User: The target is a NIPSNAP domain-containing protein from Alphaproteobacteria.

Target sequence: MSATTAPGMVEQTYLKAEPGARAALARYIVANWLAMDRVATEQGWFDGYTLHENADGDAAGWDLLVTVHYRSADGYADPATQAAFEAIRRAHREVSIDGRRLAQLGRIVRHQRLRPIAPVLPPASPLPPAAVSGPQR

Starting binder: MSDSELEGDVSMEELKDLLFIALARGDDPRRYVRVLLKKYGEAGEKAVEKVYEEVAKMDDKELKKKLEEAIRRAEEARRKR

In silico complex, binder last:
């Protein structure tokens, strides 16, 4: 019933780091945004999330891309998802990086919502415990 | 406040104050940036950049003062709606 309904919204957030701050910005995003996104994923409100860096250098105008896969087709506009994430956010304590505020590390420069219209690649599965082979893996 | 309310009844100036408050408190700014960019396009991009620049420049004393002012303006604007 639930898994065969409209596909979940995908949300992209593009960030540009301040000069010299890309690594610190990535650490801030991992420690703060992805920590909250992980809790939302564990609770079943998100299907997953990723952080990517731009492989093509600074000319593109952004450095980092955060992607959230919502379970709901409405994404954050879904009232239950919104309420759940607000609770996660209120429980989260900010982790400071190098004593700097987020705005001193970088800024959001682009946002995009995406509706999936073709199949998603299967996620990588962890190895079953009984299938673990020798230690040189 | 719902995303429908943010997109409909909330002014650019109130959205800028909400973004400022989130950045000053170390809260997640993604919601307010999303609405600014969706609702105002290039003007929203410039507003986001300006708020980020302002927060990045302020020392802690100035930031605390401006945060209190932004909270008061946001509360007043909500009451007027």
């Amino acid at each position: 019933m639930s898994a065969t309904t409209a596909p979940g919204m995908v949300e992209q957030t593009y960030l540009k780091a301040e000069p010299g701050a890309r690594a610190a910005l990535a650490r801030y995003i991992v420690a703060n945004w992805l920590a909250m996104d992980r809790v939302a994923t564990e609770q079943g409100w998100f299907d997953g999330y990723t952080l990517h860096e731009n492989a093509d250098g600074d000319a593109a105008g952004w450095d980092l891309l955060v992607t959230v896969h919502y379970r709901s087709a409405d994404g954050y506009a879904d009232p239950a998802t919104q309420a759940a994430f607000e609770a996660i956010r209120r429980a989260h304590r900010e982790v400071s990086i190098d004593g700097r505020r987020l705005a001193q590390l970088g800024r959001i420069v682009r946002h995009q919502r995406l509706r999936p219209i073709a199949p998603v690649l299967p996620p990588a599965s962890p190895l079953p415990p009984a299938a673990v082979s020798g230690p040189q893996r | 406040m719902s995303d429908s309310e943010l997109e409909g009844d909330v002014s650019m100036e109130e959205l800028k104050d909400l973004l400022f408050i989130a950045l000053a408190r170390g809260d997640d700014p993604r919601r307010y940036v999303r609405v600014l960019l969706k609702k105002y396009g290039e003007a929203g991009e410039k507003a986001v950049e300006k708020v980020y620049e302002e927060v990045a420049k302020m020392d802690d004393k100035e930031l605390k003062k401006k945060l209190e002012e932004a909270i008061r303006r946001a509360e007043e604007a909500r009451r007027k709606r």

Expert: All structures and binding effects discussed here are inferred by computation, not observed.

User: The first step makes Y52I and V55W in the binder. Y52 lies against target A103, G106 and R107, while V55 touches A103 and hydrogen-bonds through the backbone to R101. Would this bind better or worse than the baseline, the best design so far?

Expert: Far worse, by prediction, with no reliable docking. Losing the flat ring or crowding in a tryptophan could each spoil this helix's fit.

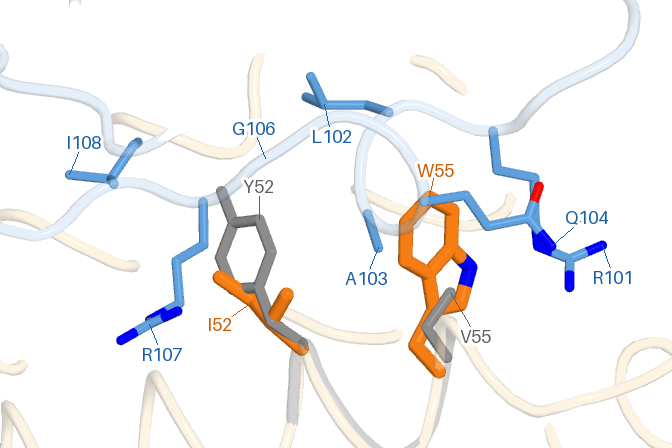
Y52I and V55W overlaid on the baseline pose near target R101, A103 and R107, with old side chains gray, new ones orange and target residues blue. In every panel, a dashed line is a polar contact in that particular model; some don't hold up in repeat predictions, and the text doesn't count them.

User: Next is A56P. The alanine meets target A103 and Q104, with a backbone hydrogen bond to Q104. Stronger or weaker binding?

Expert: Much weaker in the model, which finds no convincing complex. Proline lacks a backbone NH and probably distorts the helix.

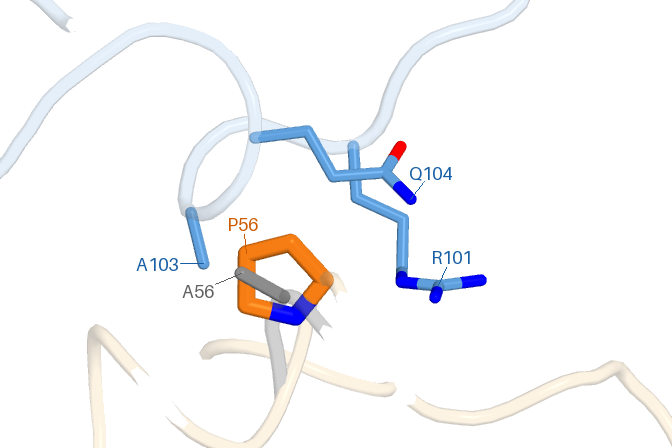
A56P overlaid on the baseline pose beside target R101, A103 and Q104.

User: How is binding affected by R30E with Y52E? R30 touches target T13 and W33 and forms a salt bridge with D37; Y52 covers A103, G106 and R107.

Expert: Very negatively, the prediction says, leaving the binder's placement uncertain. E30 would face an acidic partner, and E52 puts charge where a ring lay. Either could be responsible.

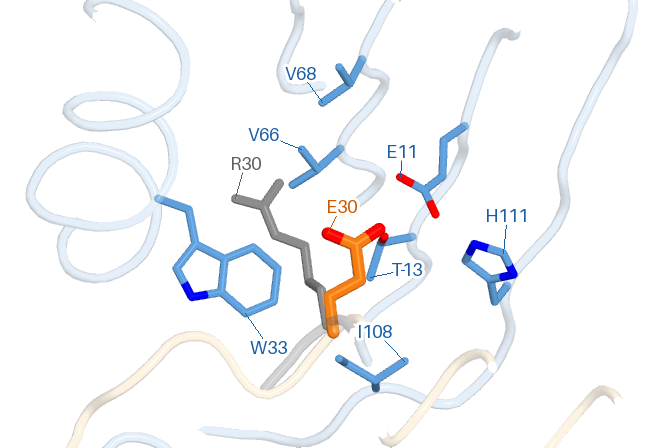
R30E overlaid on the baseline pose near target E11, T13 and W33.

User: G26W changes a loop glycine that only grazes target Y28 and E94. Does binding drop?

Expert: Yes, predicted binding drops sharply. The tryptophan reaches target N32, M36, R89, H92 and E94, but binder D27 loses its salt bridge to R89, D28 leaves M36, and P29 leaves L102. The bulk seems to displace the loop, costing more than it adds.

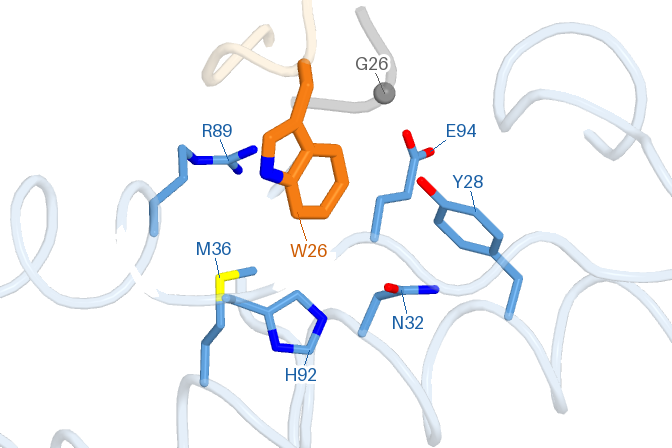
G26W among target N32, M36, R89, H92 and E94.

User: What's the verdict on S2I with Y52L? S2 just brushes target Q82, and Y52 rests on A103, G106 and R107.

Expert: Strongly unfavorable in the prediction, with no dependable binding arrangement. Since S2 contributes little contact, I suspect leucine is a poor substitute for the ring, though the pair doesn't prove it.

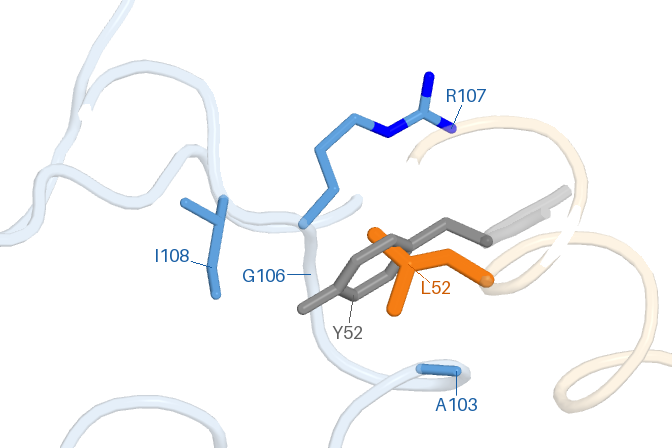
Y52L beside target A103, G106, R107 and I108.

User: Does R30A make the binder less effective? The arginine lies along target T13 and W33 and pairs with D37.

Expert: Yes, far less effective as modelled, and no trustworthy complex emerges. This lone mutation points to R30 as an anchor, since alanine offers neither its reach nor its charge.

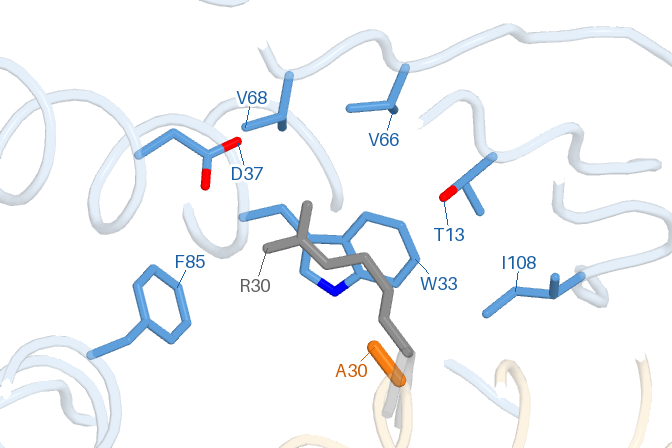
R30A near target T13, W33 and D37.

User: Now R25M and D28E. R25 skims target E94, and D28 sits against M36. Better or worse than the baseline?

Expert: Predicted to be far worse, without a settled docking. The loop may not accommodate a longer acid, or R25 may matter more than its contacts suggest.

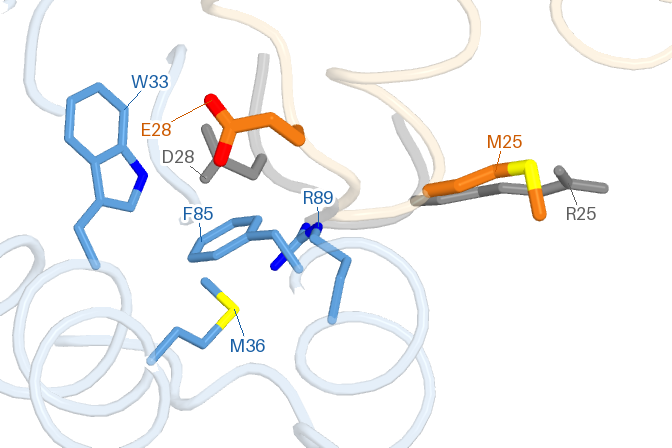
D28E and R25M, with target W33, M36, F85 and R89.

User: K38L replaces a lysine near the like charge of target R113, and A56V replaces the alanine against A103 and Q104. Stronger or weaker?

Expert: Weaker, by prediction. L38 hardly reaches R113, and V56 keeps A103 but loses Q104. Binder Y52 also leaves G106, and R31 nears the positive R89. Branched valine may shift its helix, outweighing any relief from repulsion.

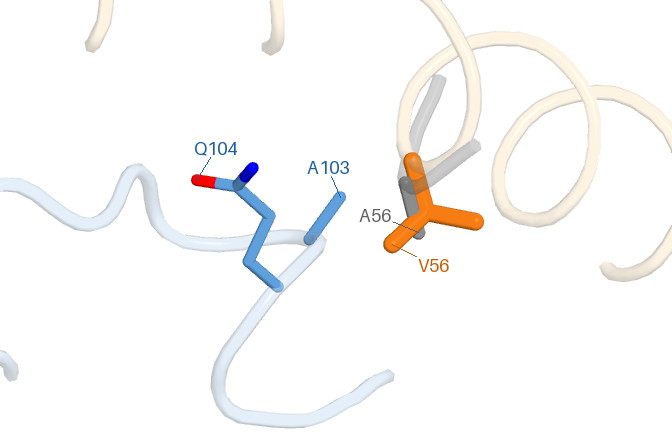
A56V beside target A103 and Q104.

User: How do P29V and R30K affect binding? P29 nestles against target W33 and L102; R30 contacts T13, W33 and D37.

Expert: Very negatively in the model. V29 makes only faint contact, and K30 keeps T13 and W33 but misses the D37 salt bridge. Binder L23 gains target L102 and A103, while D27, D28 and V55 lose their links to R89, M36 and R101, respectively. Positive charge alone may not suffice at 30, although losing proline could also explain the result.

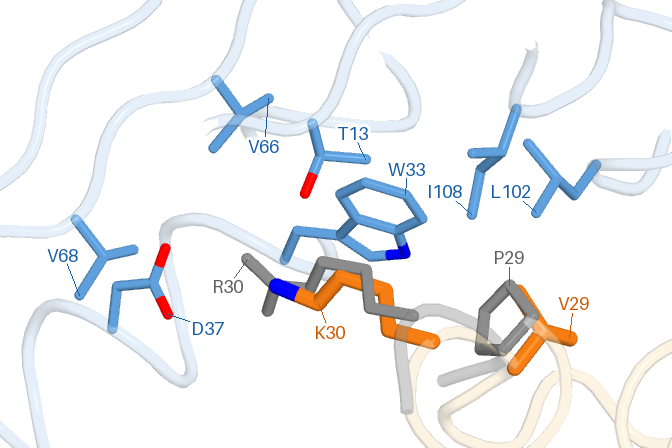
R30K and P29V near target W33, D37 and L102.

User: Take D28Y with A56D. D28 touches target M36, and A56 touches A103 and Q104. Does binding drop?

Expert: Yes, the prediction falls steeply and gives no credible complex. A bulky ring in the loop and a charge at the helix's close contact are both plausible causes.

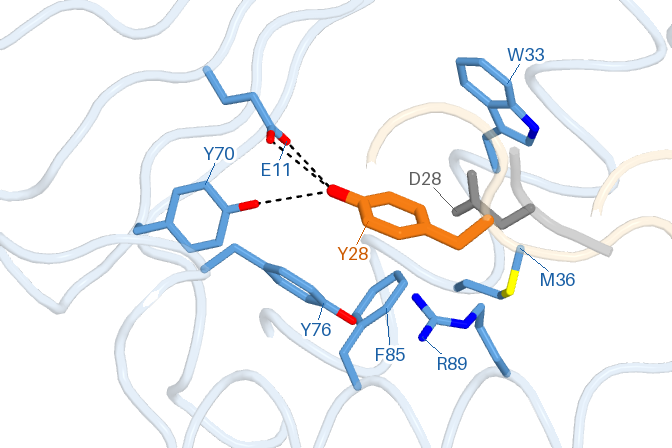
D28Y near target W33, M36, F85 and R89.

User: What's the verdict on R34I and A56S? R34 forms a salt bridge with target E11 and touches Y76 and H111; A56 meets A103 and Q104.

Expert: Unfavorable, with much weaker computed binding. I34 retains only H111, and S56 only A103. Binder D27 also loses its bridge to R89, and R31 its hydrogen bond to Q82. Leaving E11 without its partner probably hurts, but serine may share the blame.

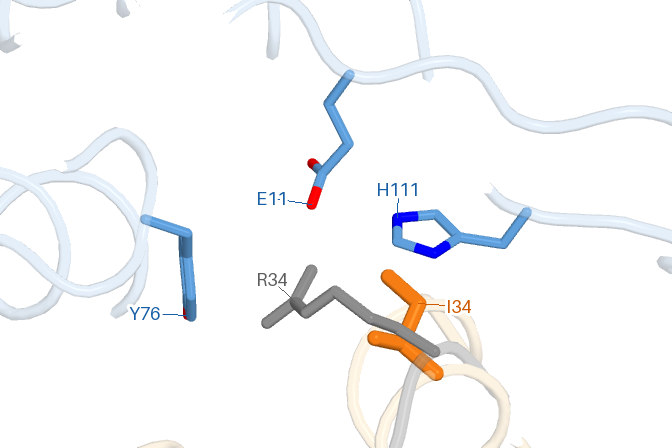
R34I beside target E11, Y76 and H111.

User: E49 lies against target R107 and forms a salt bridge with it. Does E49K make the binder less effective?

Expert: No, it is predicted to be more effective, and it becomes the baseline. K49 still touches R107, now with like charges close together. The contacts don't explain the gain, but the salt bridge appears dispensable.

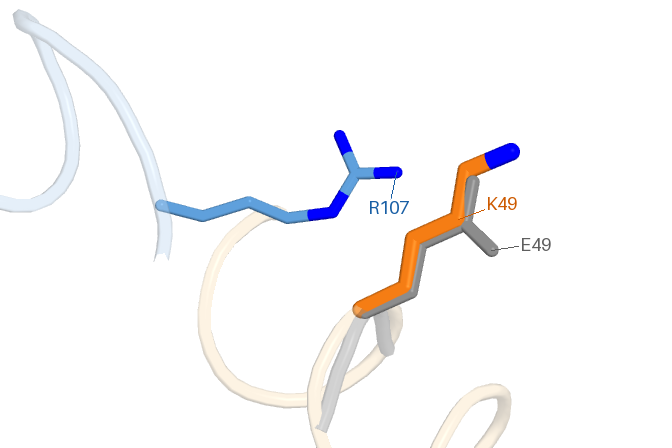
E49K beside target R107.

User: Next come V33A and A56E. Binder V33 touches target I108, and A56 adjoins A103 and Q104. Better or worse than the baseline?

Expert: Worse, in the model. A33 still reaches I108, and E56 touches A103 and Q104 but loses the backbone hydrogen bond and approaches the target's acidic E18. Repulsion there, or thinner hydrophobic cover on I108, could account for it.

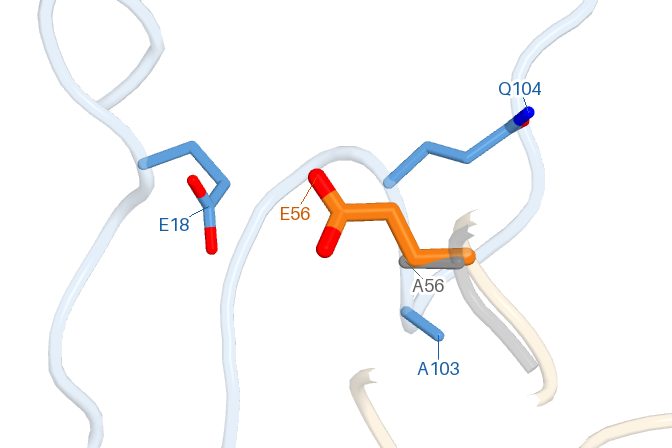
A56E near target E18, A103 and Q104.

User: Stronger or weaker with S2Y and R34K? S2 grazes target Q82, and R34 engages E11, Y76 and H111.

Expert: Neither; predicted binding is about equal, so the baseline stays. Y2 only brushes Q82 and E86, while K34 keeps H111 and the E11 salt bridge but loses Y76. Binder D3 picks up Y76 and a backbone hydrogen bond to Q82, as R31 loses its own bond to Q82. Together with R34I, this suggests that positive charge is what counts at 34.

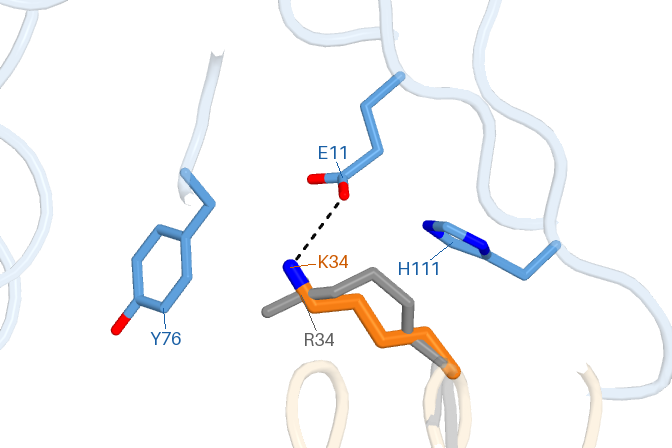
R34K beside target E11, Y76 and H111.

User: How is binding affected by R30Q, replacing the arginine that meets target T13, W33 and D37?

Expert: Very negatively, by prediction, with no clear docking. Glutamine can hydrogen-bond but is shorter and neutral, so it likely cannot replace the salt bridge to D37.

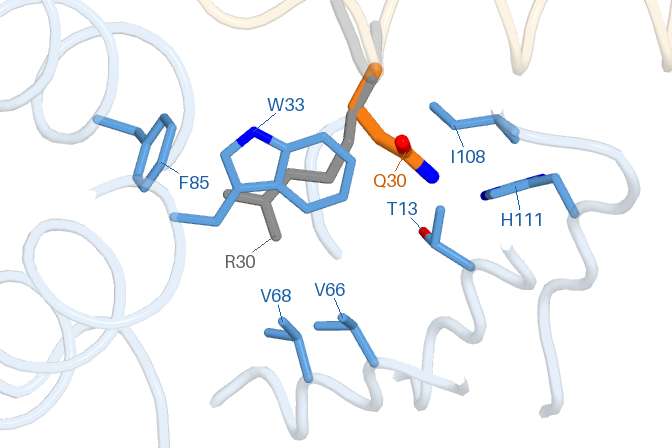
R30Q overlaid on the baseline pose near target T13 and W33.

User: D3 lightly contacts target Y76, A77 and Q82. Does binding drop with D3E?

Expert: No, it holds steady in the model, and the baseline is unchanged. E3 touches A77 and makes a backbone hydrogen bond to Q82, while binder R31 loses its bond to Q82. The exchange seems to even out.

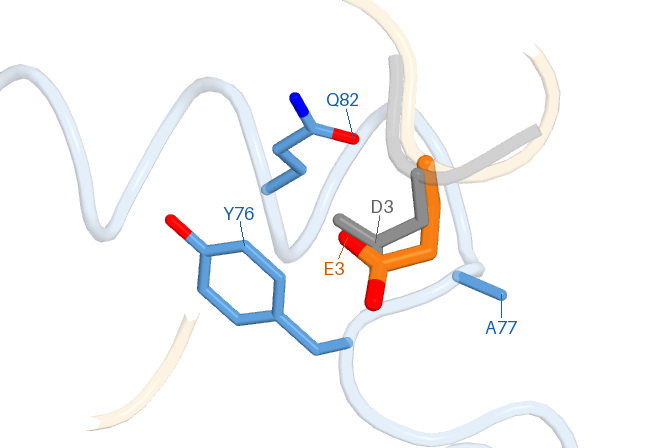
D3E beside target Y76, A77 and Q82.

User: What's the verdict on A56F, at the alanine against target A103 and Q104?

Expert: Unfavorable: predicted binding is far weaker. F56 touches E18 and Q104 but gives up A103 and the backbone hydrogen bond. Binder L23 meets L102, and R31 nears the like-charged R89. The ring probably forces the binder to shift from a spot that suits alanine.

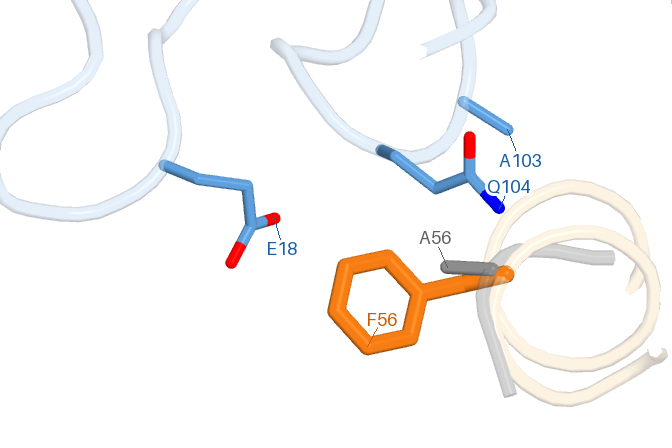
A56F near target E18, A103 and Q104.

User: Do K38R and Y52F make the binder less effective? K38 is near the positive target R113, and Y52 covers A103, G106 and R107.

Expert: No, more effective by prediction, and both carry forward. R38 remains near R113, while F52 keeps the tyrosine's contacts and adds L102 and I108. Binder D3 gains Y76 and Q82, including a backbone hydrogen bond to Q82, and A56 loses its bond to Q104. Dropping the hydroxyl may let the ring settle against the hydrophobic patch, though neither mutation is tested alone.

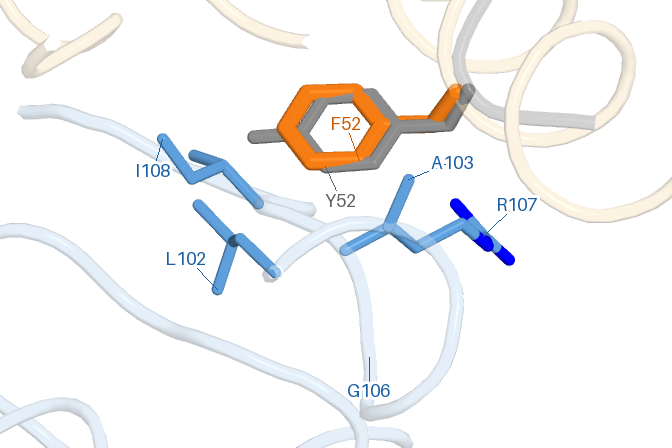
Y52F against target L102, A103, G106, R107 and I108.

User: Which design comes out best overall?

Expert: The one carrying K38R, E49K and Y52F. It is predicted to bind better than the starting binder, with a confidently modelled interface.

Final binder: MSDSELEGDVSMEELKDLLFIALARGDDPRRYVRVLLRKYGEAGEKAVKKVFEEVAKMDDKELKKKLEEAIRRAEEARRKR

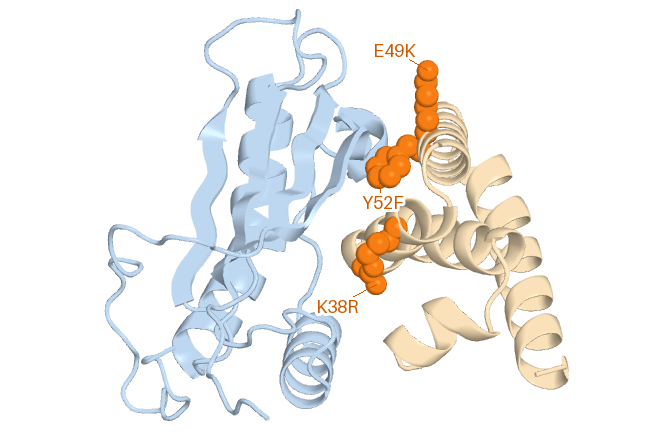
The whole final complex, with the target pale blue, the binder pale orange and side chains that differ from the start as orange spheres.

User: What does this target want from a binder?

Expert: The predictions favor arginine at binder position 30, lying against target W33 and pairing with D37; every replacement tried fares much worse. At 34 they favor a positive side chain for target E11, where lysine appears to serve too. Binder D27 and R31 add salt bridges to target R89 and E86, and D60 pairs with R101, though these three are never mutated.

The favored hydrophobic contacts are binder P29 against target W33 and L102, V33 against I108, and a flat ring at 52 across L102, A103, G106, R107 and I108. Phenylalanine appears in the best design, whereas variants with isoleucine, leucine or glutamate there all do poorly, each alongside another mutation. Position 56 looks best left as alanine, close against target A103. At 49, lysine is preferred to glutamate despite target R107, so charge pairing alone is an unreliable guide.

The predictions argue against bulk in the binder's loop at 26 and possibly 28, proline or larger side chains at 56, and losing the positive charge at 30 or, probably, 34. Positions 2 and 3 seem more tolerant, but show no gain from the changes tried.